The antibody Fv in this run covered a largely helical surface of adenosylcobinamide kinase from Thermodesulfobacteriota, where acidic and amide side chains lie among small nonpolar patches. Every structure and outcome described here is a prediction, and none rests on a binding experiment.

Target sequence: MAKIILATGGSRSGKSGYTQNIAESLPGKRAFVATCPAPSEEDPEMLERVVRHQQDRFGADWDTIEEELDLQRVLREYTDVNILLIDCLTLWISNLIHQNPDISEDELTAICRELIQLSKQRGGTVIFVTNEVGCGIVPANSIARKFRDLSGRCNQAIAKGADEVIFFSCGLPLFLKK

Starting Fv: VH: QVQLQESGPGLVKPSETLSLTCTVSGGSINSRDFEWGWIRQPPGKGLEWIGSIYSSGSTDYNPSLKSRVTISVDTSKNQFSLKMNSMTAADTAVYYCAREYGSYYRTNGKPVYTIIFYWGQGTLVTVSS VL: QSALTQPPSVSGAPGQRVAISCTGSSANIGAGNFVHWYQQLPRTAPKLLIYGNDYRASGVPDRFSGSQSGTSASLVITGLQPEDEADYFCQSYDDSLDAVVFGTGTKVTVL

Here is the predicted structure of the unmutated complex.
Amino acid sequence: MAKIILATGGSRSGKSGYTQNIAESLPGKRAFVATCPAPSEEDPEMLERVVRHQQDRFGADWDTIEEELDLQRVLREYTDVNILLIDCLTLWISNLIHQNPDISEDELTAICRELIQLSKQRGGTVIFVTNEVGCGIVPANSIARKFRDLSGRCNQAIAKGADEVIFFSCGLPLFLKK
Amino acid sequence: QVQLQESGPGLVKPSETLSLTCTVSGGSINSRDFEWGWIRQPPGKGLEWIGSIYSSGSTDYNPSLKSRVTISVDTSKNQFSLKMNSMTAADTAVYYCAREYGSYYRTNGKPVYTIIFYWGQGTLVTVSS
Amino acid sequence: QSALTQPPSVSGAPGQRVAISCTGSSANIGAGNFVHWYQQLPRTAPKLLIYGNDYRASGVPDRFSGSQSGTSASLVITGLQPEDEADYFCQSYDDSLDAVVFGTGTKVTVL
Repeated sequence: MAKIILATGGSRSGKSGYTQNIAESLPGKRAFVATCPAPSEEDPEMLERVVRHQQDRFGADWDTIEEELDLQRVLREYTDVNILLIDCLTLWISNLIHQNPDISEDELTAICRELIQLSKQRGGTVIFVTNEVGCGIVPANSIARKFRDLSGRCNQAIAKGADEVIFFSCGLPLFLKK
Repeated sequence: QVQLQESGPGLVKPSETLSLTCTVSGGSINSRDFEWGWIRQPPGKGLEWIGSIYSSGSTDYNPSLKSRVTISVDTSKNQFSLKMNSMTAADTAVYYCAREYGSYYRTNGKPVYTIIFYWGQGTLVTVSS
Repeated sequence: QSALTQPPSVSGAPGQRVAISCTGSSANIGAGNFVHWYQQLPRTAPKLLIYGNDYRASGVPDRFSGSQSGTSASLVITGLQPEDEADYFCQSYDDSLDAVVFGTGTKVTVL
């Protein structure tokens, strides 16, 4: 059964560097799973910059898998990869809401539980990265509130199934579950 | 919120074909993440899954009913339908449409579980001369 | 013979605890397939109560809990209320039948 790590915290919290170091310390083939939606066709220059930045960050020691929505497929099919770094679930939830604006908290929870079950069928390590969106100022509009609420449910479901949960603040890790 | 509403005849003669339609409101039937199913309940008895249709158009039917069941989707009307041939008195039941999530965390492509999140109100279909 | 068997009825007084068993086999619950529970009030459609063995659906009170062990599952209602009087069905997937299967159903009576 794979080791499952959830890393959460704010932007520039240190979690990206820490999770990359964990993945690079482990043996086997590594892949970065990019959940960022493709830039619009109206901005091909932005698309090229995003791709180049990802290649510069990880280089030849990493494969890159681009998947905006179907993380289940990635977990099921890329069985030759030992270390998956999924960055990030926060964007993935945004993509899901865009595709299914009527998705419920229970339906999202069921999907997140499936990600855990698929991860457990693997060897090696799966690292999920999230941003903390529930600890800030309450959003004014209903769509942003739904995003916050669904992100919270996802974090809870992933954390329940994870072996380690690490919260990053001020560049320092705090182990919530070990 | 997603709502499901069954429509169709309440009375069908033996040997005829049942045709039911489920209208989906508050959400799109063309969702890639969810499935659309039919379940029935004979009076005073338990529940029987009839089958489901996926966003791809692929169907999965209860093998005990497969030879006489067709489920289809009409995305232009946001509806899906059940057609069941050769009706008998044993097919008298309340028919429910449903929105489901299927999980496939096994490598054989078969669902490990199907969760029924939303049920229609049900429509009674009586098979009688 | 049904793939999932439940007692036909259980009863309890208000405030008491009742448990509903769902007995399966190695082809369904014993294969690791999850159990879901539905509540059906008189003359209404079923409603999701518990999913994935032990997750309560939104709006379901804490007095409902689910569990699974071996080839069987259980739904427990603590603090039984008059509004809990209903039929309860378990549901899983059966690998041998290649089908979604429902339990035989249990009528809960509040005395």

Residues are numbered sequentially along each chain, not by an antibody scheme. Each design was made from, and compared with, the best one so far, called the baseline.

## Design 1: heavy-chain Y101E

Heavy-chain Y101, in CDR-H3, hydrogen-bonded to target Q72 and E114 and packed against A110 and I111. With Y101E, computed binding went down sharply. No reliable pose emerged, but glutamate would give up the ring and bring a negative charge toward target E114, both plausible costs.

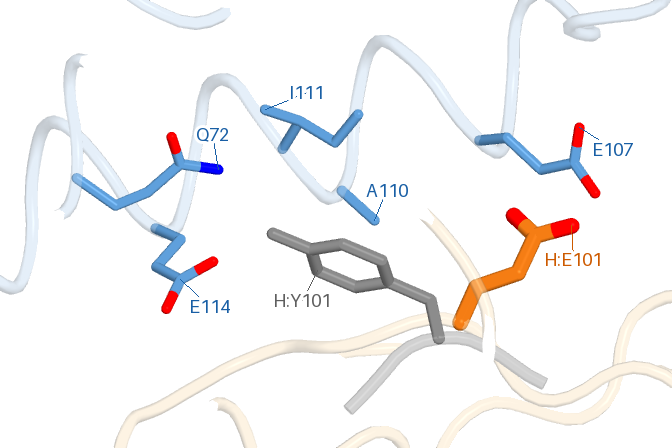
Heavy-chain Y101E laid onto the earlier pose near target Q72, E107, A110, I111 and E114, with the old side chain gray, the new one orange and the target's residues blue. Only one of the repeated predictions is pictured each time, with dashes for its possible hydrogen bonds; a bond that most other predictions lack is treated as absent in the text.

## Design 2: heavy-chain Y101W

Y101W put a larger aromatic in place of the same heavy-chain tyrosine, between target Q72, A110, I111 and E114. Predicted binding was greatly reduced, and again the complex could not be modelled with confidence. Aromaticity alone was apparently insufficient: the site probably suits both the size of tyrosine and the placement of its hydroxyl.

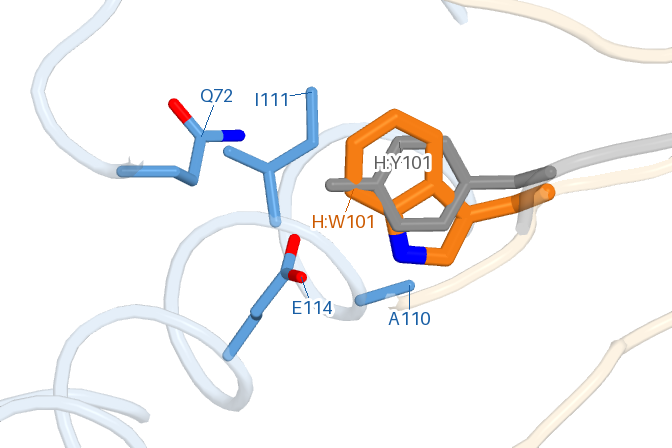
Heavy-chain Y101W with target Q72, A110, I111 and E114.

## Design 3: heavy-chain D33E

In CDR-H1, heavy-chain D33 made a hydrogen bond to target N100. Lengthening it with D33E left predicted binding essentially unchanged. The glutamate lay against target L96 and N100 without that bond, so a little packing may have offset the lost polar contact. The baseline kept aspartate.

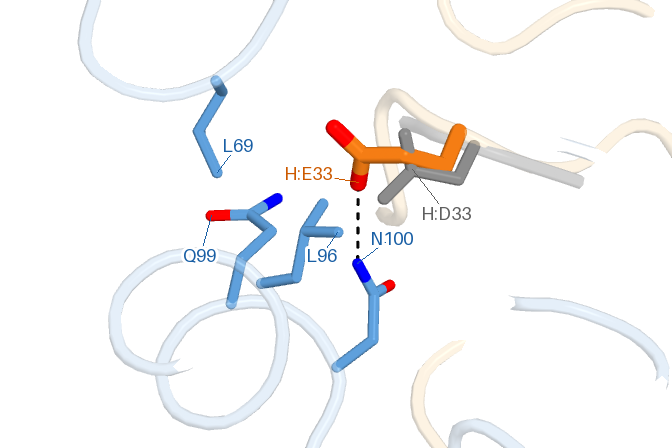
Heavy-chain D33E with target L69, L96, Q99 and N100.

## Design 4: heavy-chain D33I

D33I replaced the same heavy-chain aspartate, the partner of target N100, with a branched hydrocarbon. This was computed to be strongly favorable and became the baseline. Isoleucine packed against target L96, Q99 and N100. A nonpolar group probably suits the neighborhood of L96 better than a carboxylate, which is costly to strip of water.

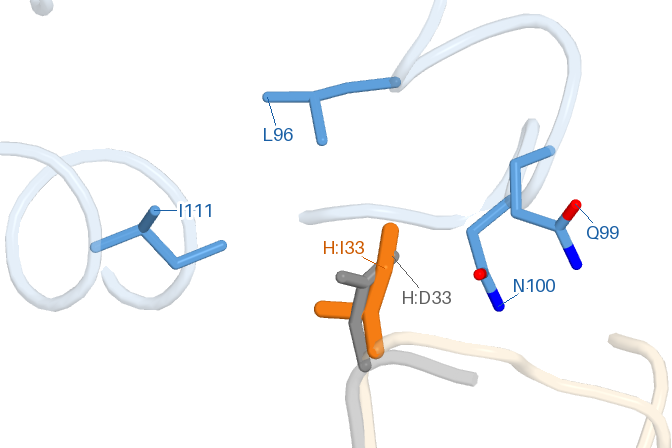
Heavy-chain D33I with target L96, Q99, N100 and I111.

## Design 5: heavy-chain F117H and light-chain F34Y

Heavy-chain F117, in CDR-H3, rested on target D106, E107 and A110, while light-chain F34, in CDR-L1, rested on target Q117. Together, F117H and F34Y were predicted to diminish binding severely. No trustworthy pose was obtained. Both mutations made a contacting ring more polar, but this design alone could not separate their effects.

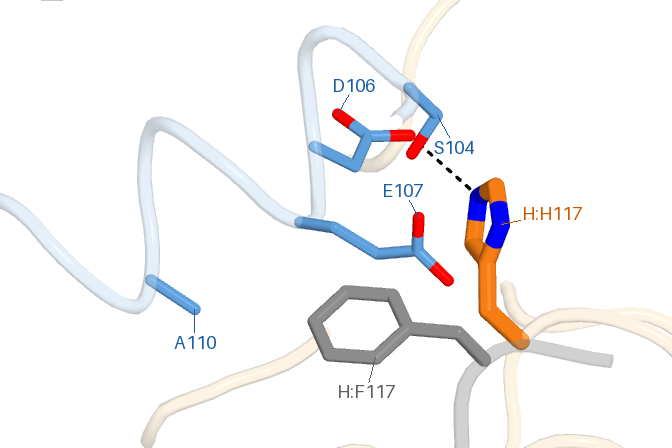
Heavy-chain F117H with target S104, D106, E107 and A110.

## Design 6: heavy-chain R32L and Y118K

Heavy-chain R32, in CDR-H1, packed against target L69 and Q99, and heavy-chain Y118, in CDR-H3, grazed target S104 and E107. Computed binding went down with R32L and Y118K combined. The leucine only brushed L69 and Q99, and the lysine found no lasting partner. Heavy-chain Y104 gained a backbone hydrogen bond to target R76, but heavy-chain I33 lost its packing on target Q99. Either mutation could have been responsible.

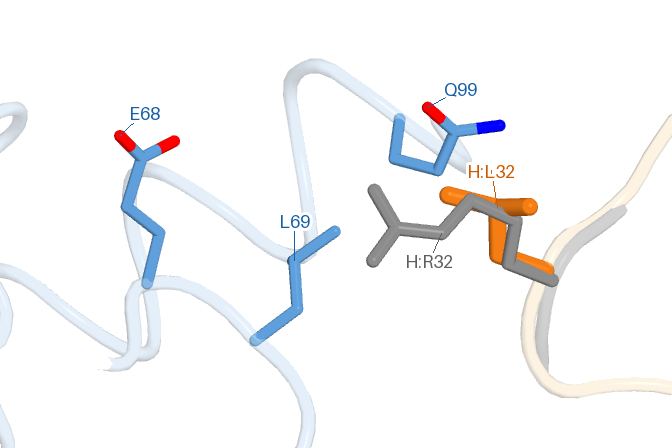
Heavy-chain R32L with target E68, L69 and Q99.

## Design 7: light-chain Y51F

Light-chain Y51, a framework residue, packed on target T109 and A110; its initial hydrogen bond to target D106 was absent in the current baseline. Removing the hydroxyl with Y51F improved predicted binding, and the mutation was carried forward. Phenylalanine kept both contacts and added packing on D106. The ring probably settled closer to the helix without an unpaired hydroxyl to accommodate.

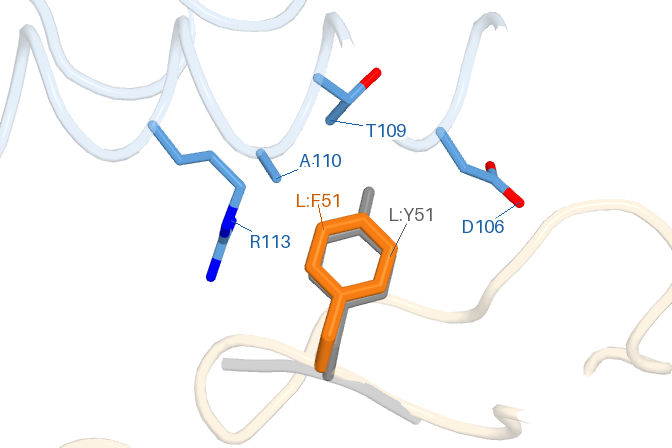
Light-chain Y51F with target D106, T109, A110 and R113.

## Design 8: light-chain D98G

Light-chain D98, in CDR-L3, had no persistent contact with the target. D98G was computed to be about neutral and was not retained. Glycine made no steady contact either, as would be expected for a position outside the interface.

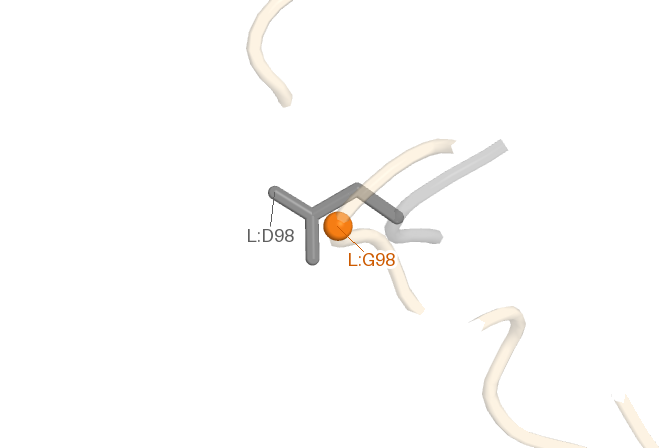
Light-chain D98G, with no target residue close enough to be drawn.

## Design 9: heavy-chain R32I

R32I changed only the heavy-chain arginine that lay against target L69 and Q99. It was predicted to diminish binding. Isoleucine made just glancing contact with target L69 and N100. Like leucine earlier, it seemed to lack the reach of arginine, whose charge may also suit the nearby target E68 and D70.

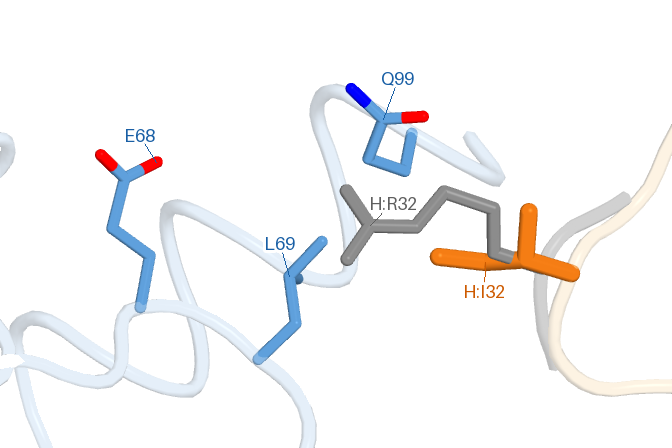
Heavy-chain R32I with target E68, L69 and Q99.

## Design 10: light-chain Y55I

In CDR-L2, light-chain Y55 packed on target T109 and R113 and hydrogen-bonded to R153. Predicted binding was about the same with Y55I, so the baseline stood. Isoleucine preserved the packing but lost the hydrogen bond, suggesting that this bond contributed little.

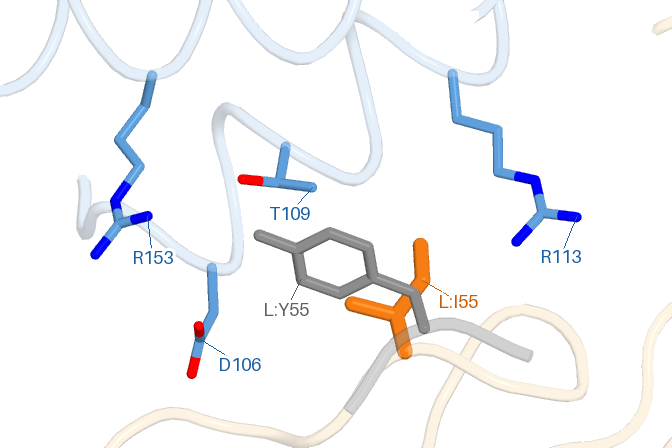
Light-chain Y55I with target D106, T109, R113 and R153.

## Design 11: heavy-chain T107S and light-chain F51Y

Heavy-chain T107, in CDR-H3, had no stable target contact, whereas light-chain F51 packed on target D106, T109 and A110. The pairing of T107S with the reversion F51Y was computed to be unfavorable. The serine just reached target Q121, and the tyrosine held on to A110 alone. Given design 7, the restored hydroxyl was the likelier cause, although T107S was not tested separately.

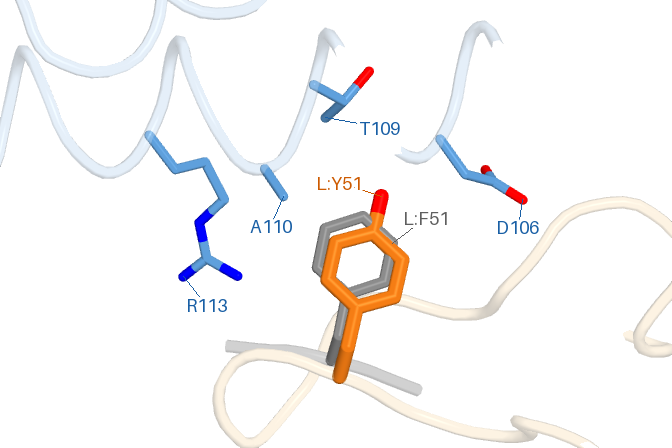
Light-chain F51Y with target D106, T109, A110 and R113.

## Design 12: heavy-chain G26L and E35Q

Both positions lay in CDR-H1, where heavy-chain G26 brushed target D102 and heavy-chain E35 made no steady contact. With G26L and E35Q, computed binding went up, and both entered the baseline. Neither new side chain added contacts, so any explanation is indirect. Heavy-chain N30 gained a backbone hydrogen bond to target Q99 and heavy-chain Y118 a hydrogen bond to target S104, while heavy-chain V2 came off target D102. A shifted loop or one less negative charge near an acidic surface may have helped, but neither mutation can be credited alone.

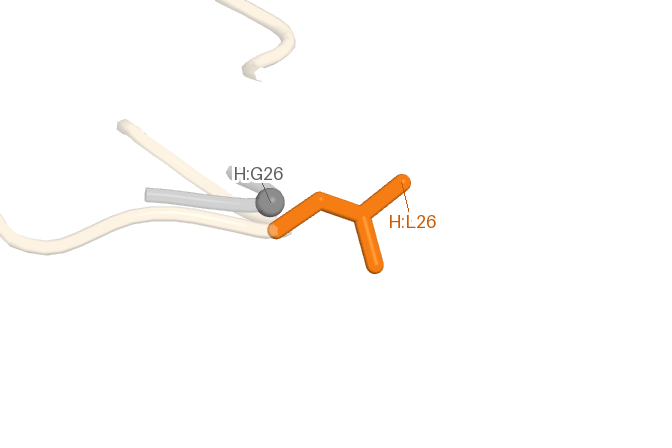
Heavy-chain G26L, with no target residue near enough to be drawn.

## Design 13: heavy-chain G27A

The neighboring heavy-chain G27 also skimmed target D102. Adding a methyl group through G27A left predicted binding effectively unchanged. Alanine did pack on D102, but so small a contact with a charged loop residue was probably worth little, and it was not kept.

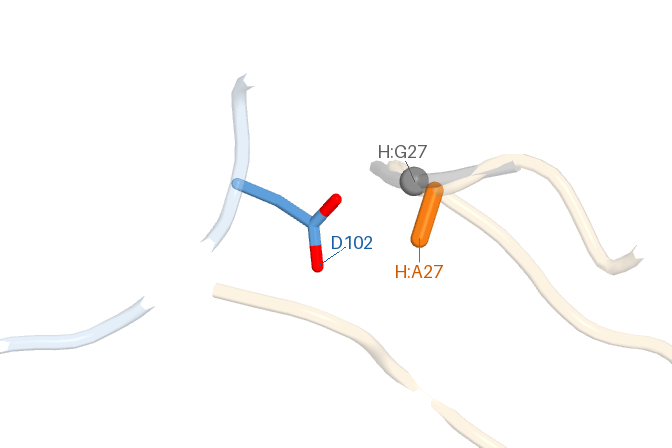
Heavy-chain G27A with target D102.

## Design 14: heavy-chain L26V and F117P

Heavy-chain L26 lightly touched target D102, and heavy-chain F117 covered target D106, E107 and A110. L26V with F117P was computed to be highly unfavorable. Valine had no steady contact, and proline reached only E107. Heavy-chain N30 lost its bond to target Q99, and heavy-chain I33 lost its packing on target L96 and Q99. New contacts from heavy-chain R99, I115 and Y118 to the backbone of target D102, to A110 and to S104, respectively, did not compensate. Losing the ring and constraining the CDR-H3 backbone seemed the likelier cause, though the mutations were not separated.

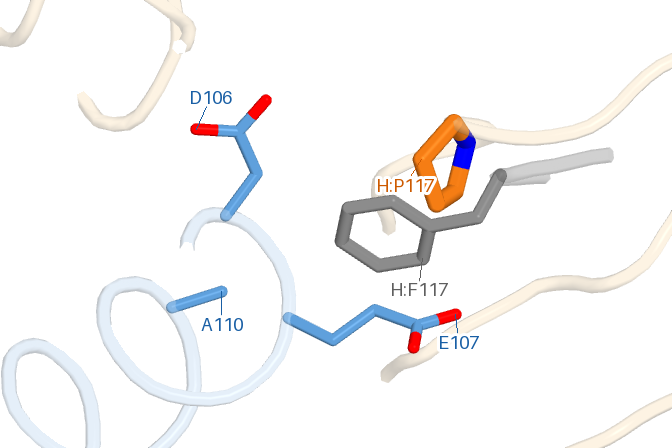
Heavy-chain F117P with target D106, E107 and A110.

## Design 15: light-chain F34Y

Here F34Y was made alone, at the light-chain ring that packed on target Q117. Predicted binding was roughly unchanged, and the baseline remained. Tyrosine kept that packing. Heavy-chain N108 gained a hydrogen bond to the backbone of target R76, and heavy-chain K110 packed on target R76 and L118, without evident benefit. This tolerance pointed to heavy-chain F117H as the main problem in design 5, although the baseline had since changed.

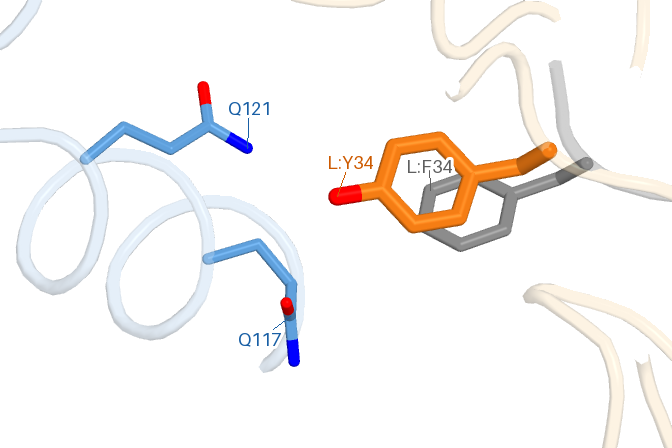
Light-chain F34Y with target Q117 and Q121.

## Design 16: heavy-chain R99M

Heavy-chain R99, in CDR-H3, formed salt bridges with target D102 and E107. When R99M removed its charge, computed binding went down steeply. Methionine merely packed on E107. Heavy-chain Y118 gained a hydrogen bond to that glutamate, but heavy-chain N30 and I33 both lost contact with target Q99. The arginine probably anchored this region by pairing with both acids.

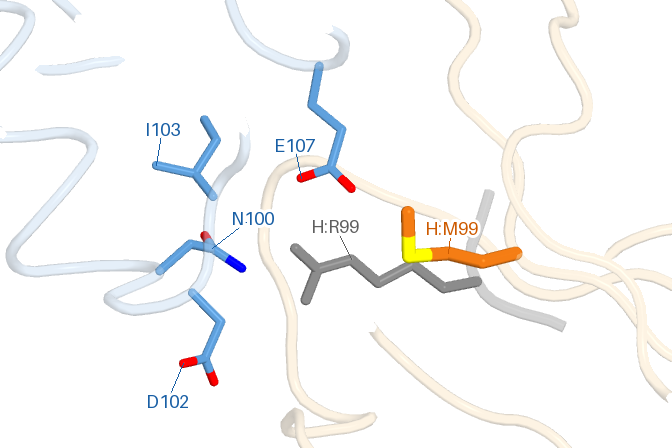
Heavy-chain R99M with target N100, D102, I103 and E107.

## Design 17: heavy-chain I33V

I33V trimmed one carbon from the heavy-chain isoleucine that packed on target L96, Q99 and N100. The mutation was computed to be close to neutral, and isoleucine stayed. Valine only grazed those residues and target I111. The earlier gain therefore probably owed more to exchanging an acid for a nonpolar residue than to tight packing.

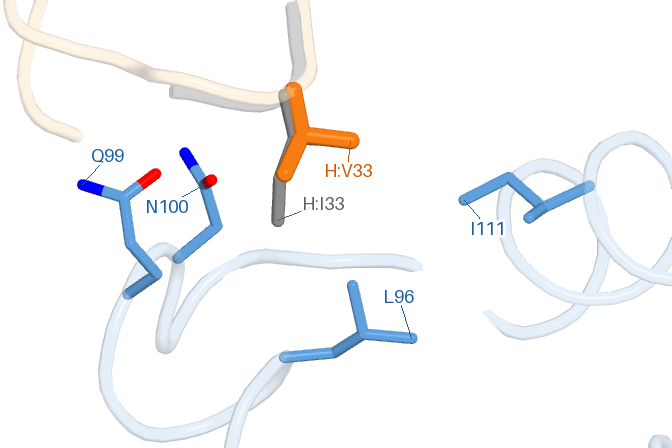
Heavy-chain I33V with target L96, Q99, N100 and I111.

## What the predictions favor

The best design overall was design 12, carrying heavy-chain G26L, D33I and E35Q and light-chain Y51F. Its interface was modelled with confidence, and its predicted binding was greatly improved over the start.

Final Fv: VH: QVQLQESGPGLVKPSETLSLTCTVSLGSINSRIFQWGWIRQPPGKGLEWIGSIYSSGSTDYNPSLKSRVTISVDTSKNQFSLKMNSMTAADTAVYYCAREYGSYYRTNGKPVYTIIFYWGQGTLVTVSS VL: QSALTQPPSVSGAPGQRVAISCTGSSANIGAGNFVHWYQQLPRTAPKLLIFGNDYRASGVPDRFSGSQSGTSASLVITGLQPEDEADYFCQSYDDSLDAVVFGTGTKVTVL

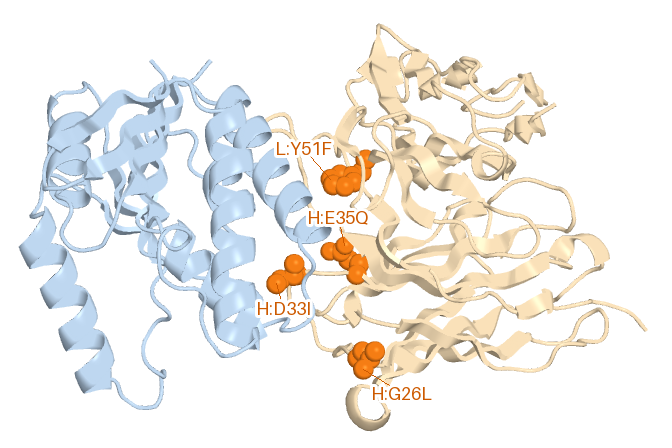
The whole final complex, with the target pale blue, the binder pale orange and side chains that differ from the start as orange spheres.

On the heavy chain, the predictions favor arginine at 99 to bridge target D102 and E107, and tyrosine at 101 to bond with target Q72 and E114 while covering I111. They favor isoleucine or valine at 33, beside target L96, and arginine at 32, which in the final model paired with target E68. Phenylalanine at 117 appears important over target D106, E107 and A110, though it was changed only alongside other mutations. Leucine at 26 and glutamine at 35 are supported only as a pair.

On the light chain, they favor phenylalanine over tyrosine at 51, against target T109 and A110. Positions 34, 55 and 98 each tolerated the substitution tried.

The changes to avoid, all on the heavy chain, are an acid at 33, glutamate or tryptophan at 101, loss of the charge at 99, a shorter aliphatic residue at 32 and, probably, histidine or proline at 117. Overall, the models favor a binder that meets this target's acidic residues with arginine and tyrosine and covers its nonpolar patches with hydrocarbon.